# Shaping a minibinder for a Pyrococcus GIY-YIG protein

A tryptophan on a helix marks one end of the binding site on our target, a GIY-YIG domain-containing protein from Pyrococcus. Beside it runs a strand, with another helical patch beyond. The binder is a 66-residue miniprotein. All structures here are models, and every effect on binding is a computed estimate that no experiment has checked.

Target sequence: MRGAYILLLYLPRNSIIKTKGKVFRLKKGYYAYVGSGMNSLEGRVLRHLRKDKKLHWHIDYLTLIATPLKAYLVPSPVRIEEELSKSLNMVGKVVKGFGSSDLSVPGNLFFFDKDPSEKIEEIVWAFLSRKPKSDDLRQDTS

Starting binder: QQVQLSDNIILTREKRGGQNFYILTFFGPVAREGLSDEDERLVLKQLKIEEEEAERERERERERER

A model of the two together, with the target as the first chain:
């Protein structure tokens, strides 16, 4: 399927992540990462959960030391990653420069002191409530 | 709308007003050992079933709205 995802992780201790180009100082706590998969959303998410991968993205380094808790898979025919990132930035603290530089956002990773599961679900529902059903074409014409 | 896929993974389909999304919830050793090949296969199989059912629901809804 095509769409965006939110990967929720728990980092059990303060950590320093040294990537090829950047160094991130991360506090113990919850992290939500926003990404997309326009060929295979499910394949992208499942890759993040594997240990036998090459380290390409900033998130690859984090997934080696953090506990995966949940993955939210949000089907969409269009790219919604930027909108989801903007919504998460309103409730979580962005890790500046973490993730892709091809989005007009400060980063794709967000820190929370407490489990953000309810906030994430509310954000996903608020976003989806702005989109018509695929079979609601009548509303678009009236 | 939960499905226990293995001891380590639950799939939840959240549905509201014709919209849906999915939640994978992870348990046990996934963090230490990573996702197994079998768990990956179970996730992919179940997501395909859920998406096929979602498409059938949309098609049935179109037929009823005549």

Each variant is compared with the parent sequence, meaning the best design so far. Its mutations, always in the binder, carry forward only if predicted binding improves.

## Leu24Ile

In terms of binding, is Leu24Ile an improvement or a regression over the parent sequence?

Prediction: Neither; it performs on par. Position 24 lies in the binder's third strand, which pairs with the target's strand. Isoleucine keeps both the backbone hydrogen bond to target Ala71 and the contact with target Leu73, so either greasy isomer seems to serve.

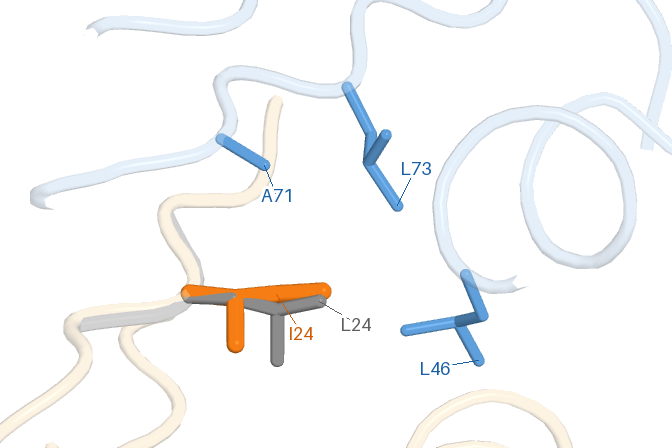
Leu24Ile near target Leu46, Ala71 and Leu73, with the old side chain gray, the new one orange and target residues blue. The close-ups each come from a single predicted structure, whose polar contacts are dashed; the discussion ignores those that don't recur across predictions.

## Glu40Arg

How does Glu40Arg affect this binder?

Prediction: It probably matches the parent. Glu40, in the binder's second helix, lies against target Leu46 and forms a salt bridge with target Arg50. Arginine gives up the bridge and only grazes Leu46, suggesting that this charge pair contributes little.

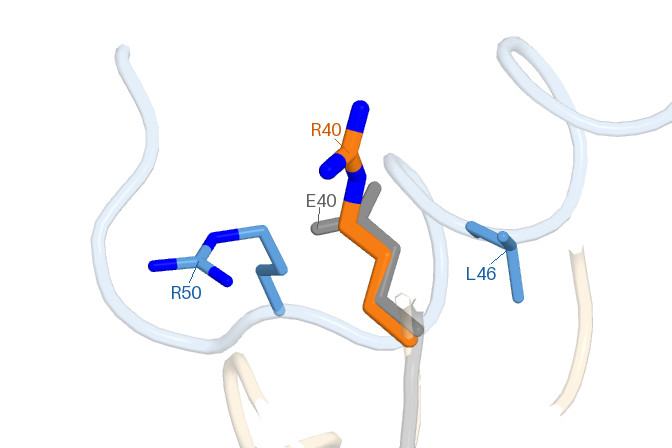
Glu40Arg beside target Leu46 and Arg50.

## Gln19Asn

Does Gln19Asn strengthen or weaken the modeled complex?

Prediction: It does neither. The amide side chain in the third strand becomes one carbon shorter but still reaches target Leu128.

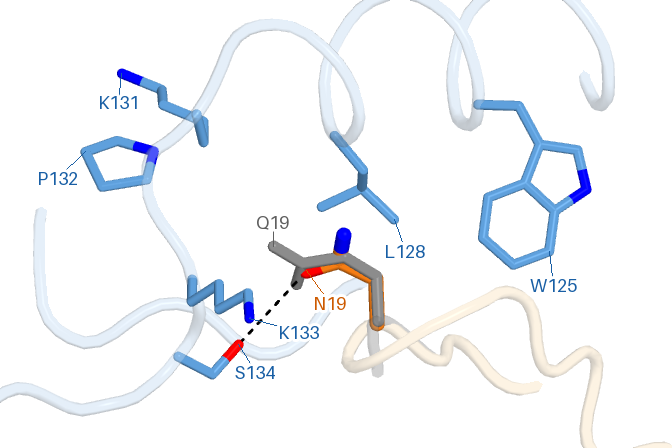
Gln19Asn with target Trp125, Leu128 and Lys131 nearby.

## Leu47Asp

How would binding shift if the binder took on Leu47Asp?

Prediction: It would likely weaken sharply. Leu47, in the second helix, rests against target Met1. Aspartate loses that contact and meets target Glu42, another negative charge, while binder Thr25 slips off target Lys70. Trading a hydrophobic contact for electrostatic repulsion plausibly explains the damage.

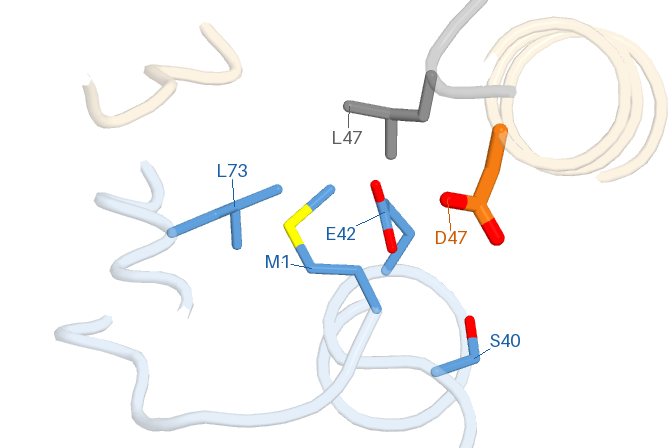
Leu47Asp among target Met1, Ser40, Glu42 and Leu73.

## Lys15Leu

In the model, does Lys15Leu tighten or loosen the complex?

Prediction: Neither; it holds about as well. From the binder's second strand, lysine and leucine alike only brush target Trp125. A greasier side chain presumably offers little when it has so little to touch.

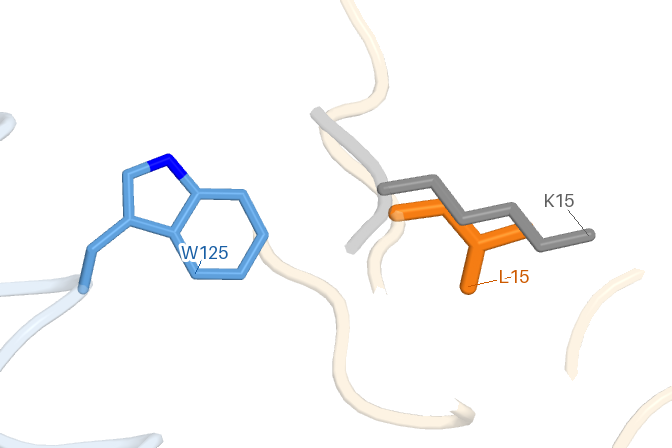
Lys15Leu near target Trp125.

## Gly18Leu + Gln19Glu + Glu33Asn + Glu40Val

Is Gly18Leu + Gln19Glu + Glu33Asn + Glu40Val an improvement or a regression in binding?

Prediction: An improvement, and this variant becomes the parent sequence. Loop position 18 has no stable target contact before or after. Glu19 keeps the contact with target Leu128, and Asn33, in the first helix, skims target Lys51 as glutamate did. Val40 drops the salt bridge to target Arg50 but stays against target Leu46, a natural partner for a nonpolar side chain.

Meanwhile, target Leu73 exchanges binder Leu24 for binder Leu47 as a neighbor. With the mutations arriving together, none can be credited individually.

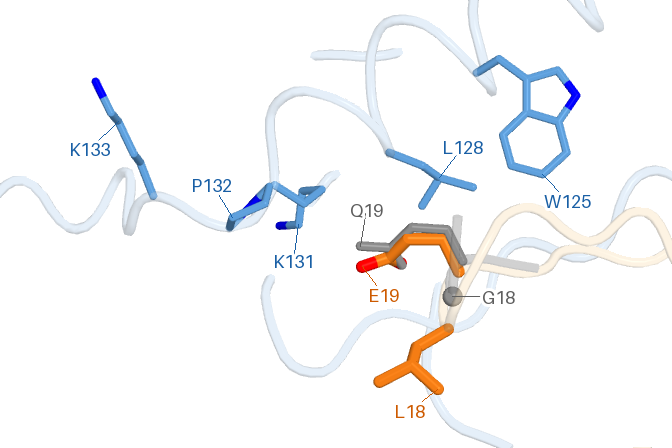
Gln19Glu and Gly18Leu with target Trp125, Leu128, Lys131 and Lys133.

## Val40Ile

What effect does Val40Ile have on the binder?

Prediction: It probably matches the parent. The larger isoleucine touches target Arg50 as well as Leu46, and binder Leu35 gains a backbone hydrogen bond to target Lys51. These additions bring no clear predicted benefit, so valine stays.

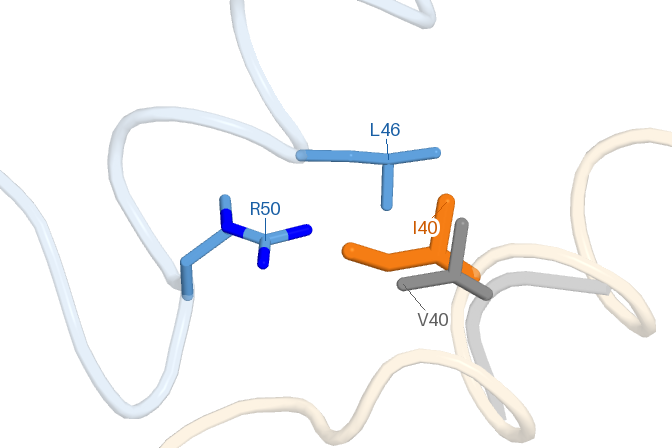
Val40Ile beside target Leu46 and Arg50.

## Phe26Met

Does Phe26Met strengthen or weaken the modeled complex?

Prediction: It weakens it. Phe26, in the third strand, contacts target Leu49, Pro68, Lys70 and Ala71, and its backbone bonds to target Leu69. Methionine preserves all this and adds contact with Leu69.

Elsewhere, binder Leu35 loses its hydrogen bond and packing with target Leu49, and binder Asp37 loses its salt bridge to target Arg50. These losses may outweigh new contacts, such as binder Val30 with target Leu49, and the flexible methionine may support the neighboring loop poorly.

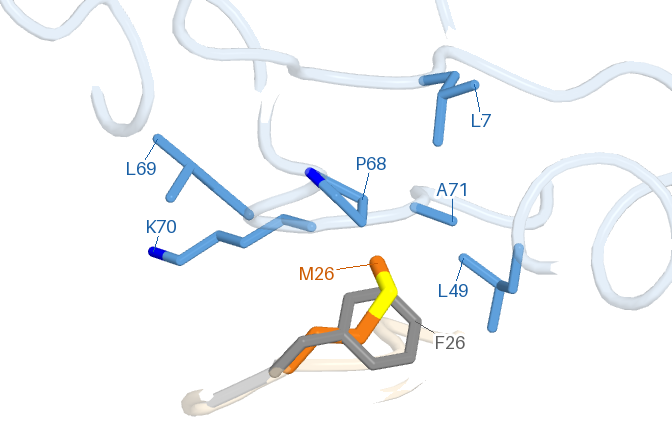
Phe26Met among target Leu49, Pro68, Leu69, Lys70 and Ala71.

## Ala31Leu

How would binding shift with Ala31Leu?

Prediction: It would probably not shift. Ala31, in the first helix, has only glancing contact with target Thr67 and Pro68. Leucine, though larger, finds no lasting partner on the target.

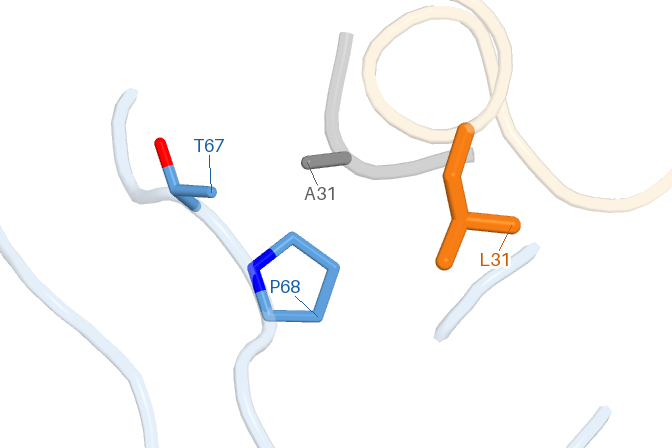
Ala31Leu near target Thr67 and Pro68.

## Phe26Leu

In the model, does Phe26Leu tighten or loosen the complex?

Prediction: It tightens the complex, making this the new parent sequence. Leucine keeps target Leu49 and Pro68 and the backbone bond to target Leu69, while letting go of target Lys70 and Ala71. Binder Val40 gains target Arg50, binder Glu19 leaves target Leu128, and binder Leu47 leaves target Glu42 and Leu73.

The contacts alone do not explain the gain. Since methionine is also hydrophobic yet fares worse, shape probably matters: compact, branched leucine may fit better than either a ring or a flexible chain.

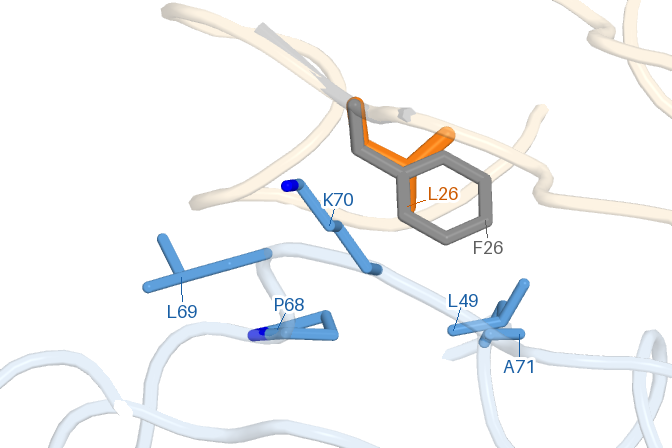
Phe26Leu with target Leu49, Pro68, Leu69, Lys70 and Ala71.

## Tyr22Phe

For binding, is Tyr22Phe an improvement or a regression?

Prediction: Neither; it performs on par. This third-strand ring still lies against target Met1, Leu73 and Pro75, with its backbone bonded to Leu73. The tyrosine hydroxyl appears dispensable.

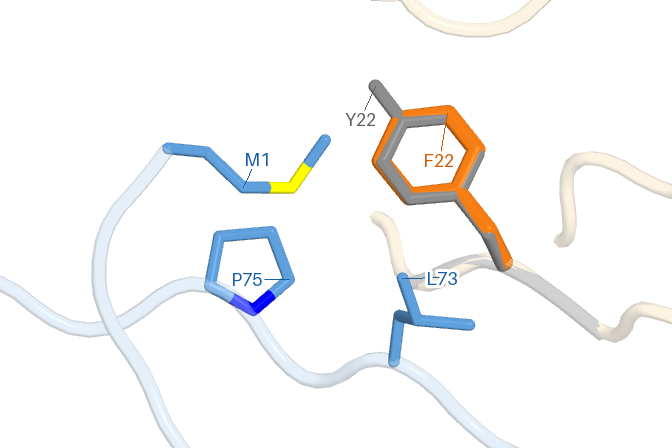
Tyr22Phe beside target Met1, Leu73 and Pro75.

## Leu24Ile in the current parent

How does Leu24Ile affect the binder now that position 26 is leucine?

Prediction: It probably matches the parent again. Isoleucine retains the backbone bond to target Ala71 and adds contacts with target Leu49 and Leu73. Binder Glu19 regains target Leu128, while binder Ile23 loses target Glu121. The rearrangement yields no evident advantage.

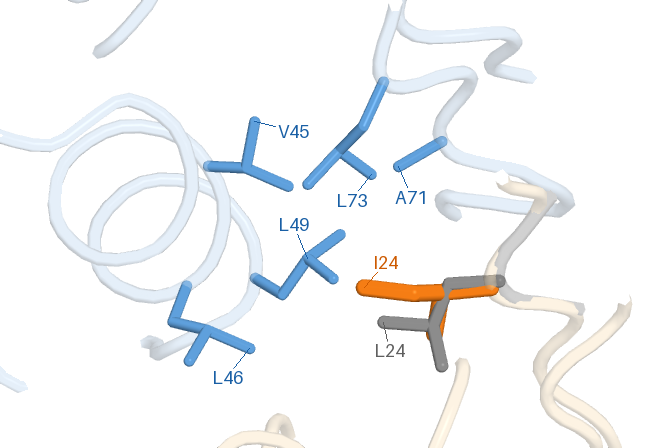
Leu24Ile among target Leu46, Leu49, Ala71 and Leu73.

## Asn20Leu

Does Asn20Leu strengthen or weaken the modeled complex?

Prediction: It does neither. Asn20, in the third strand, lightly brushes target Pro75, Trp125 and Leu128. Leucine settles against Pro75, a reasonable nonpolar pairing that is apparently too minor to matter.

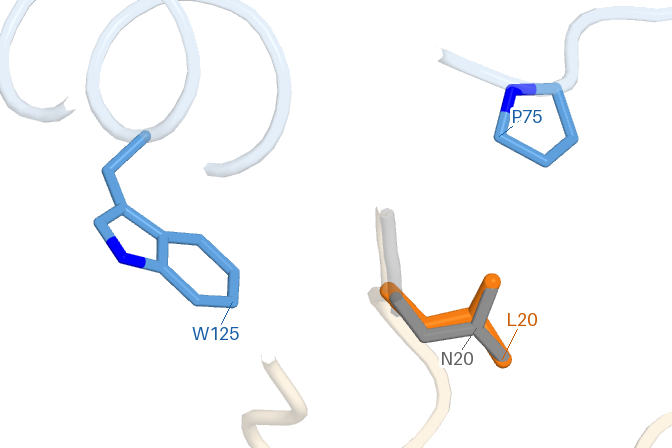
Asn20Leu near target Pro75 and Trp125.

## Asn20Ser

How would binding shift if the binder took on Asn20Ser?

Prediction: It would probably not shift. Serine only skims target Pro75 and Leu128, and neighboring binder Phe21 loses contact with Leu128. With leucine and serine both tolerated, position 20 looks peripheral.

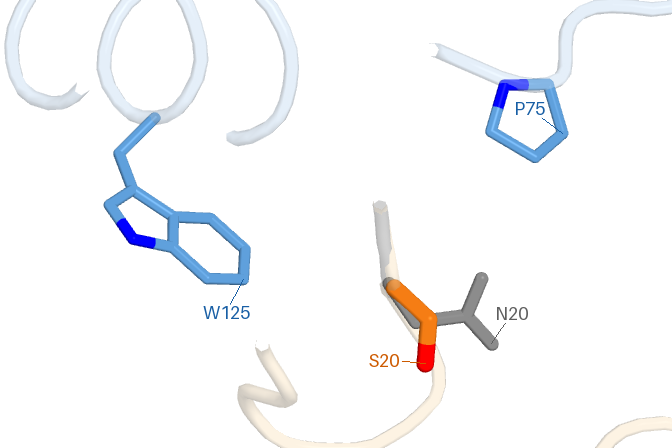
Asn20Ser near target Pro75 and Trp125.

## Thr25Glu

In the model, does Thr25Glu tighten or loosen the complex?

Prediction: Neither; it is essentially unchanged. Both residues reach from the third strand to target Lys70, and binder Glu19 regains target Leu128. Glutamate could in principle form a salt bridge with the lysine, but none appears.

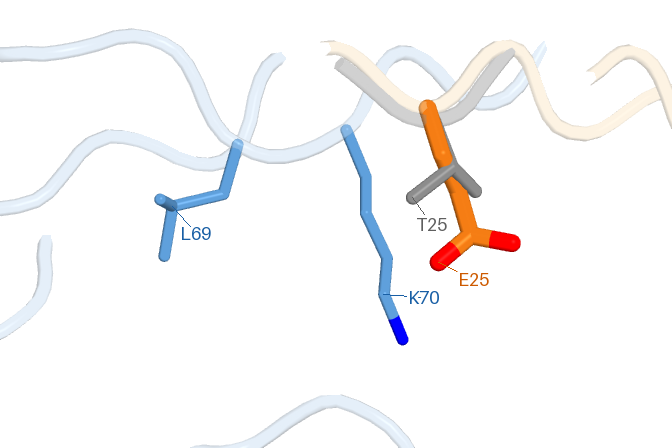
Thr25Glu beside target Leu69 and Lys70.

## Lys15Val + Gly34Leu + Val40Tyr + Leu44Arg

Is Lys15Val + Gly34Leu + Val40Tyr + Leu44Arg an improvement or a regression in binding?

Prediction: A regression. Val15 remains at the fringe of target Trp125. Loop residue Gly34 hardly meets the target, whereas Leu34 contacts target Lys51 and bonds through its backbone to target Leu49. Tyr40 adds target Leu46 to the existing Arg50 contact, and binder Phe21 and Leu24 also gain contacts.

However, Arg44 in the second helix keeps only target Glu42, losing the leucine's contact with target Leu46, and binder Ser36 loses its hydrogen bond to target Arg50. Lost hydrophobic packing or a disturbed loop could be responsible, but no mutation is isolated.

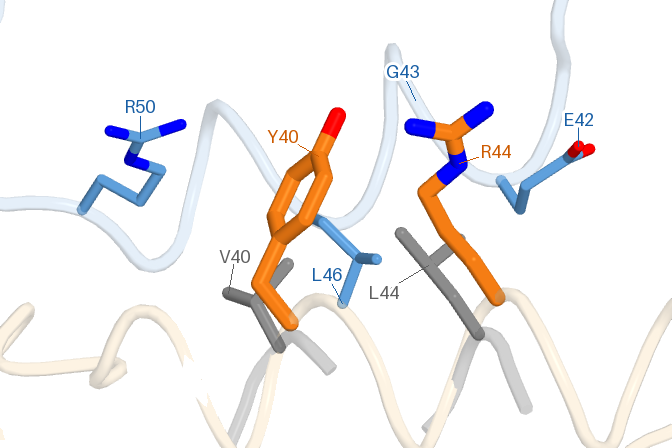
Leu44Arg and Val40Tyr with target Glu42, Leu46 and Arg50.

## Tyr22Val

What does Tyr22Val do to this binder?

Prediction: It probably matches the parent. Valine gives up the ring's contacts with target Met1, Leu73 and Pro75 but keeps the backbone bond to Leu73. Binder Leu24 now reaches that leucine, among other small shifts. Strand pairing, which tyrosine, phenylalanine and valine all support, may count for more here than the ring.

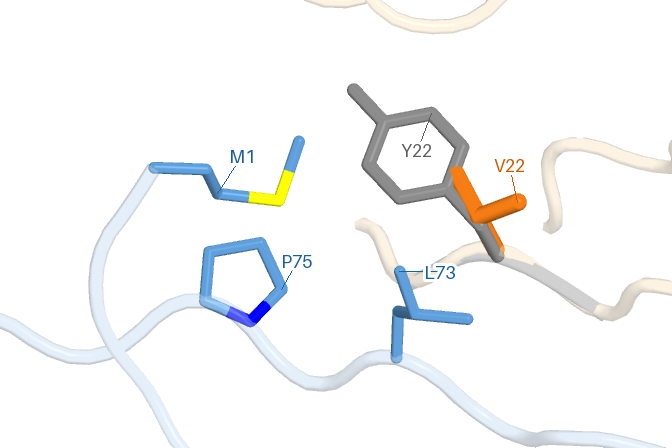
Tyr22Val beside target Met1, Leu73 and Pro75.

## Phe21Glu + Leu24Gln + Leu44Phe + Glu51Leu

Does Phe21Glu + Leu24Gln + Leu44Phe + Glu51Leu strengthen or weaken the modeled complex?

Prediction: It weakens it greatly. The binder can no longer be placed reliably, so its new contacts are unknown. In the parent, third-strand Phe21 nestles among target Val74, Val124, Trp125 and Leu128, and Leu24 pairs with target Ala71. From the second helix, Leu44 meets target Glu42 and Leu46, and Glu51 meets target Met1.

Putting a charge into Phe21's hydrophobic pocket is the likeliest cause, although the other mutations may share the blame.

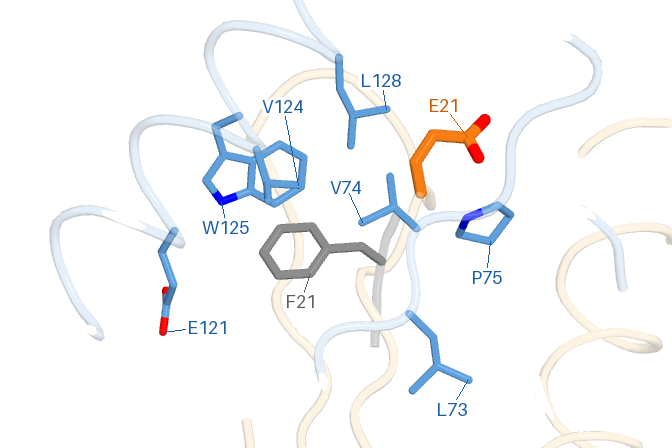
Phe21Glu, laid onto the earlier design's pose, with target Val74, Val124, Trp125 and Leu128.

## Glu51Arg

How would binding shift with Glu51Arg?

Prediction: It would probably not shift. Arginine keeps the contact with target Met1 and adds a salt bridge to target Glu42, while binder Glu19 regains target Leu128. The charges suit each other, but competition from water may leave little net benefit.

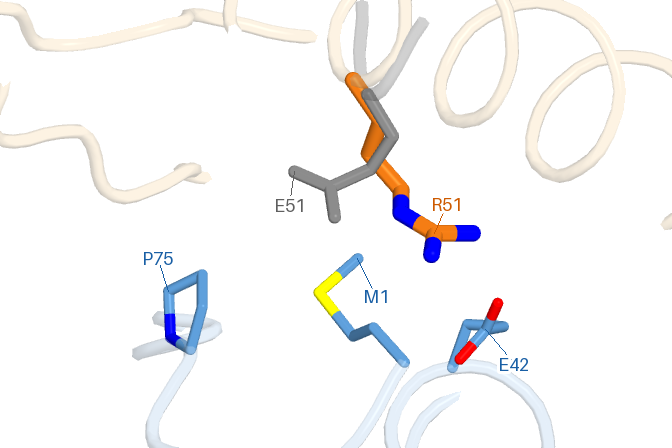
Glu51Arg with target Met1, Glu42 and Pro75.

## The resulting design

The best design carries Gly18Leu + Gln19Glu + Phe26Leu + Glu33Asn + Glu40Val. It is predicted to bind better than the starting binder, with a confidently modeled interface.

Final binder: QQVQLSDNIILTREKRGLENFYILTLFGPVARNGLSDEDVRLVLKQLKIEEEEAERERERERERER

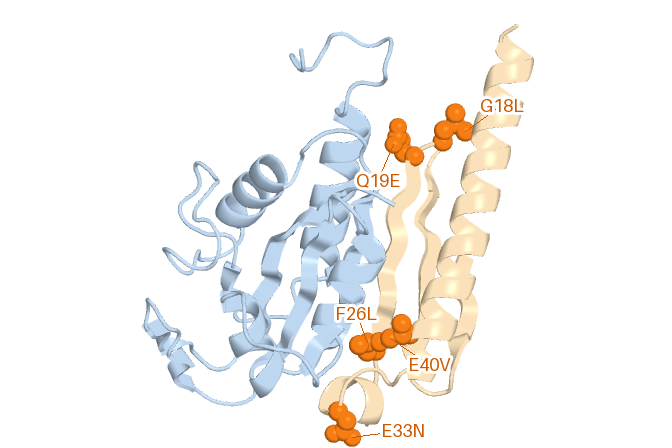
The whole final complex, with the target pale blue, the binder pale orange and side chains that differ from the start as orange spheres.

## What this target wants

The predictions favor a binder strand whose backbone at positions 22, 24 and 26 pairs with target Leu73, Ala71 and Leu69. Along it, position 22 accepts a ring or valine, and position 24 leucine or isoleucine. Position 26 does best with leucine against target Leu49 and Pro68, ahead of phenylalanine and then methionine. Binder Phe21 fills the hydrophobic pocket beside target Trp125 and seems worth preserving, though it was never changed alone.

The binder's loop and second helix supply the other main contact surface. Binder Leu35 holds target Leu49, binder Ser36 and Asp37 engage target Arg50, and binder Val43 and Leu44 cover target Leu46. Valine or isoleucine suits position 40, while positions 15, 20 and 31 appear permissive.

The models argue against aspartate at binder position 47 near target Glu42 and, less certainly, against charges at positions 21 and 44. Extra contacts or salt bridges do not reliably improve predicted binding. What the predictions favor is intact strand pairing, an undisturbed loop and hydrophobic side chains of the right shape.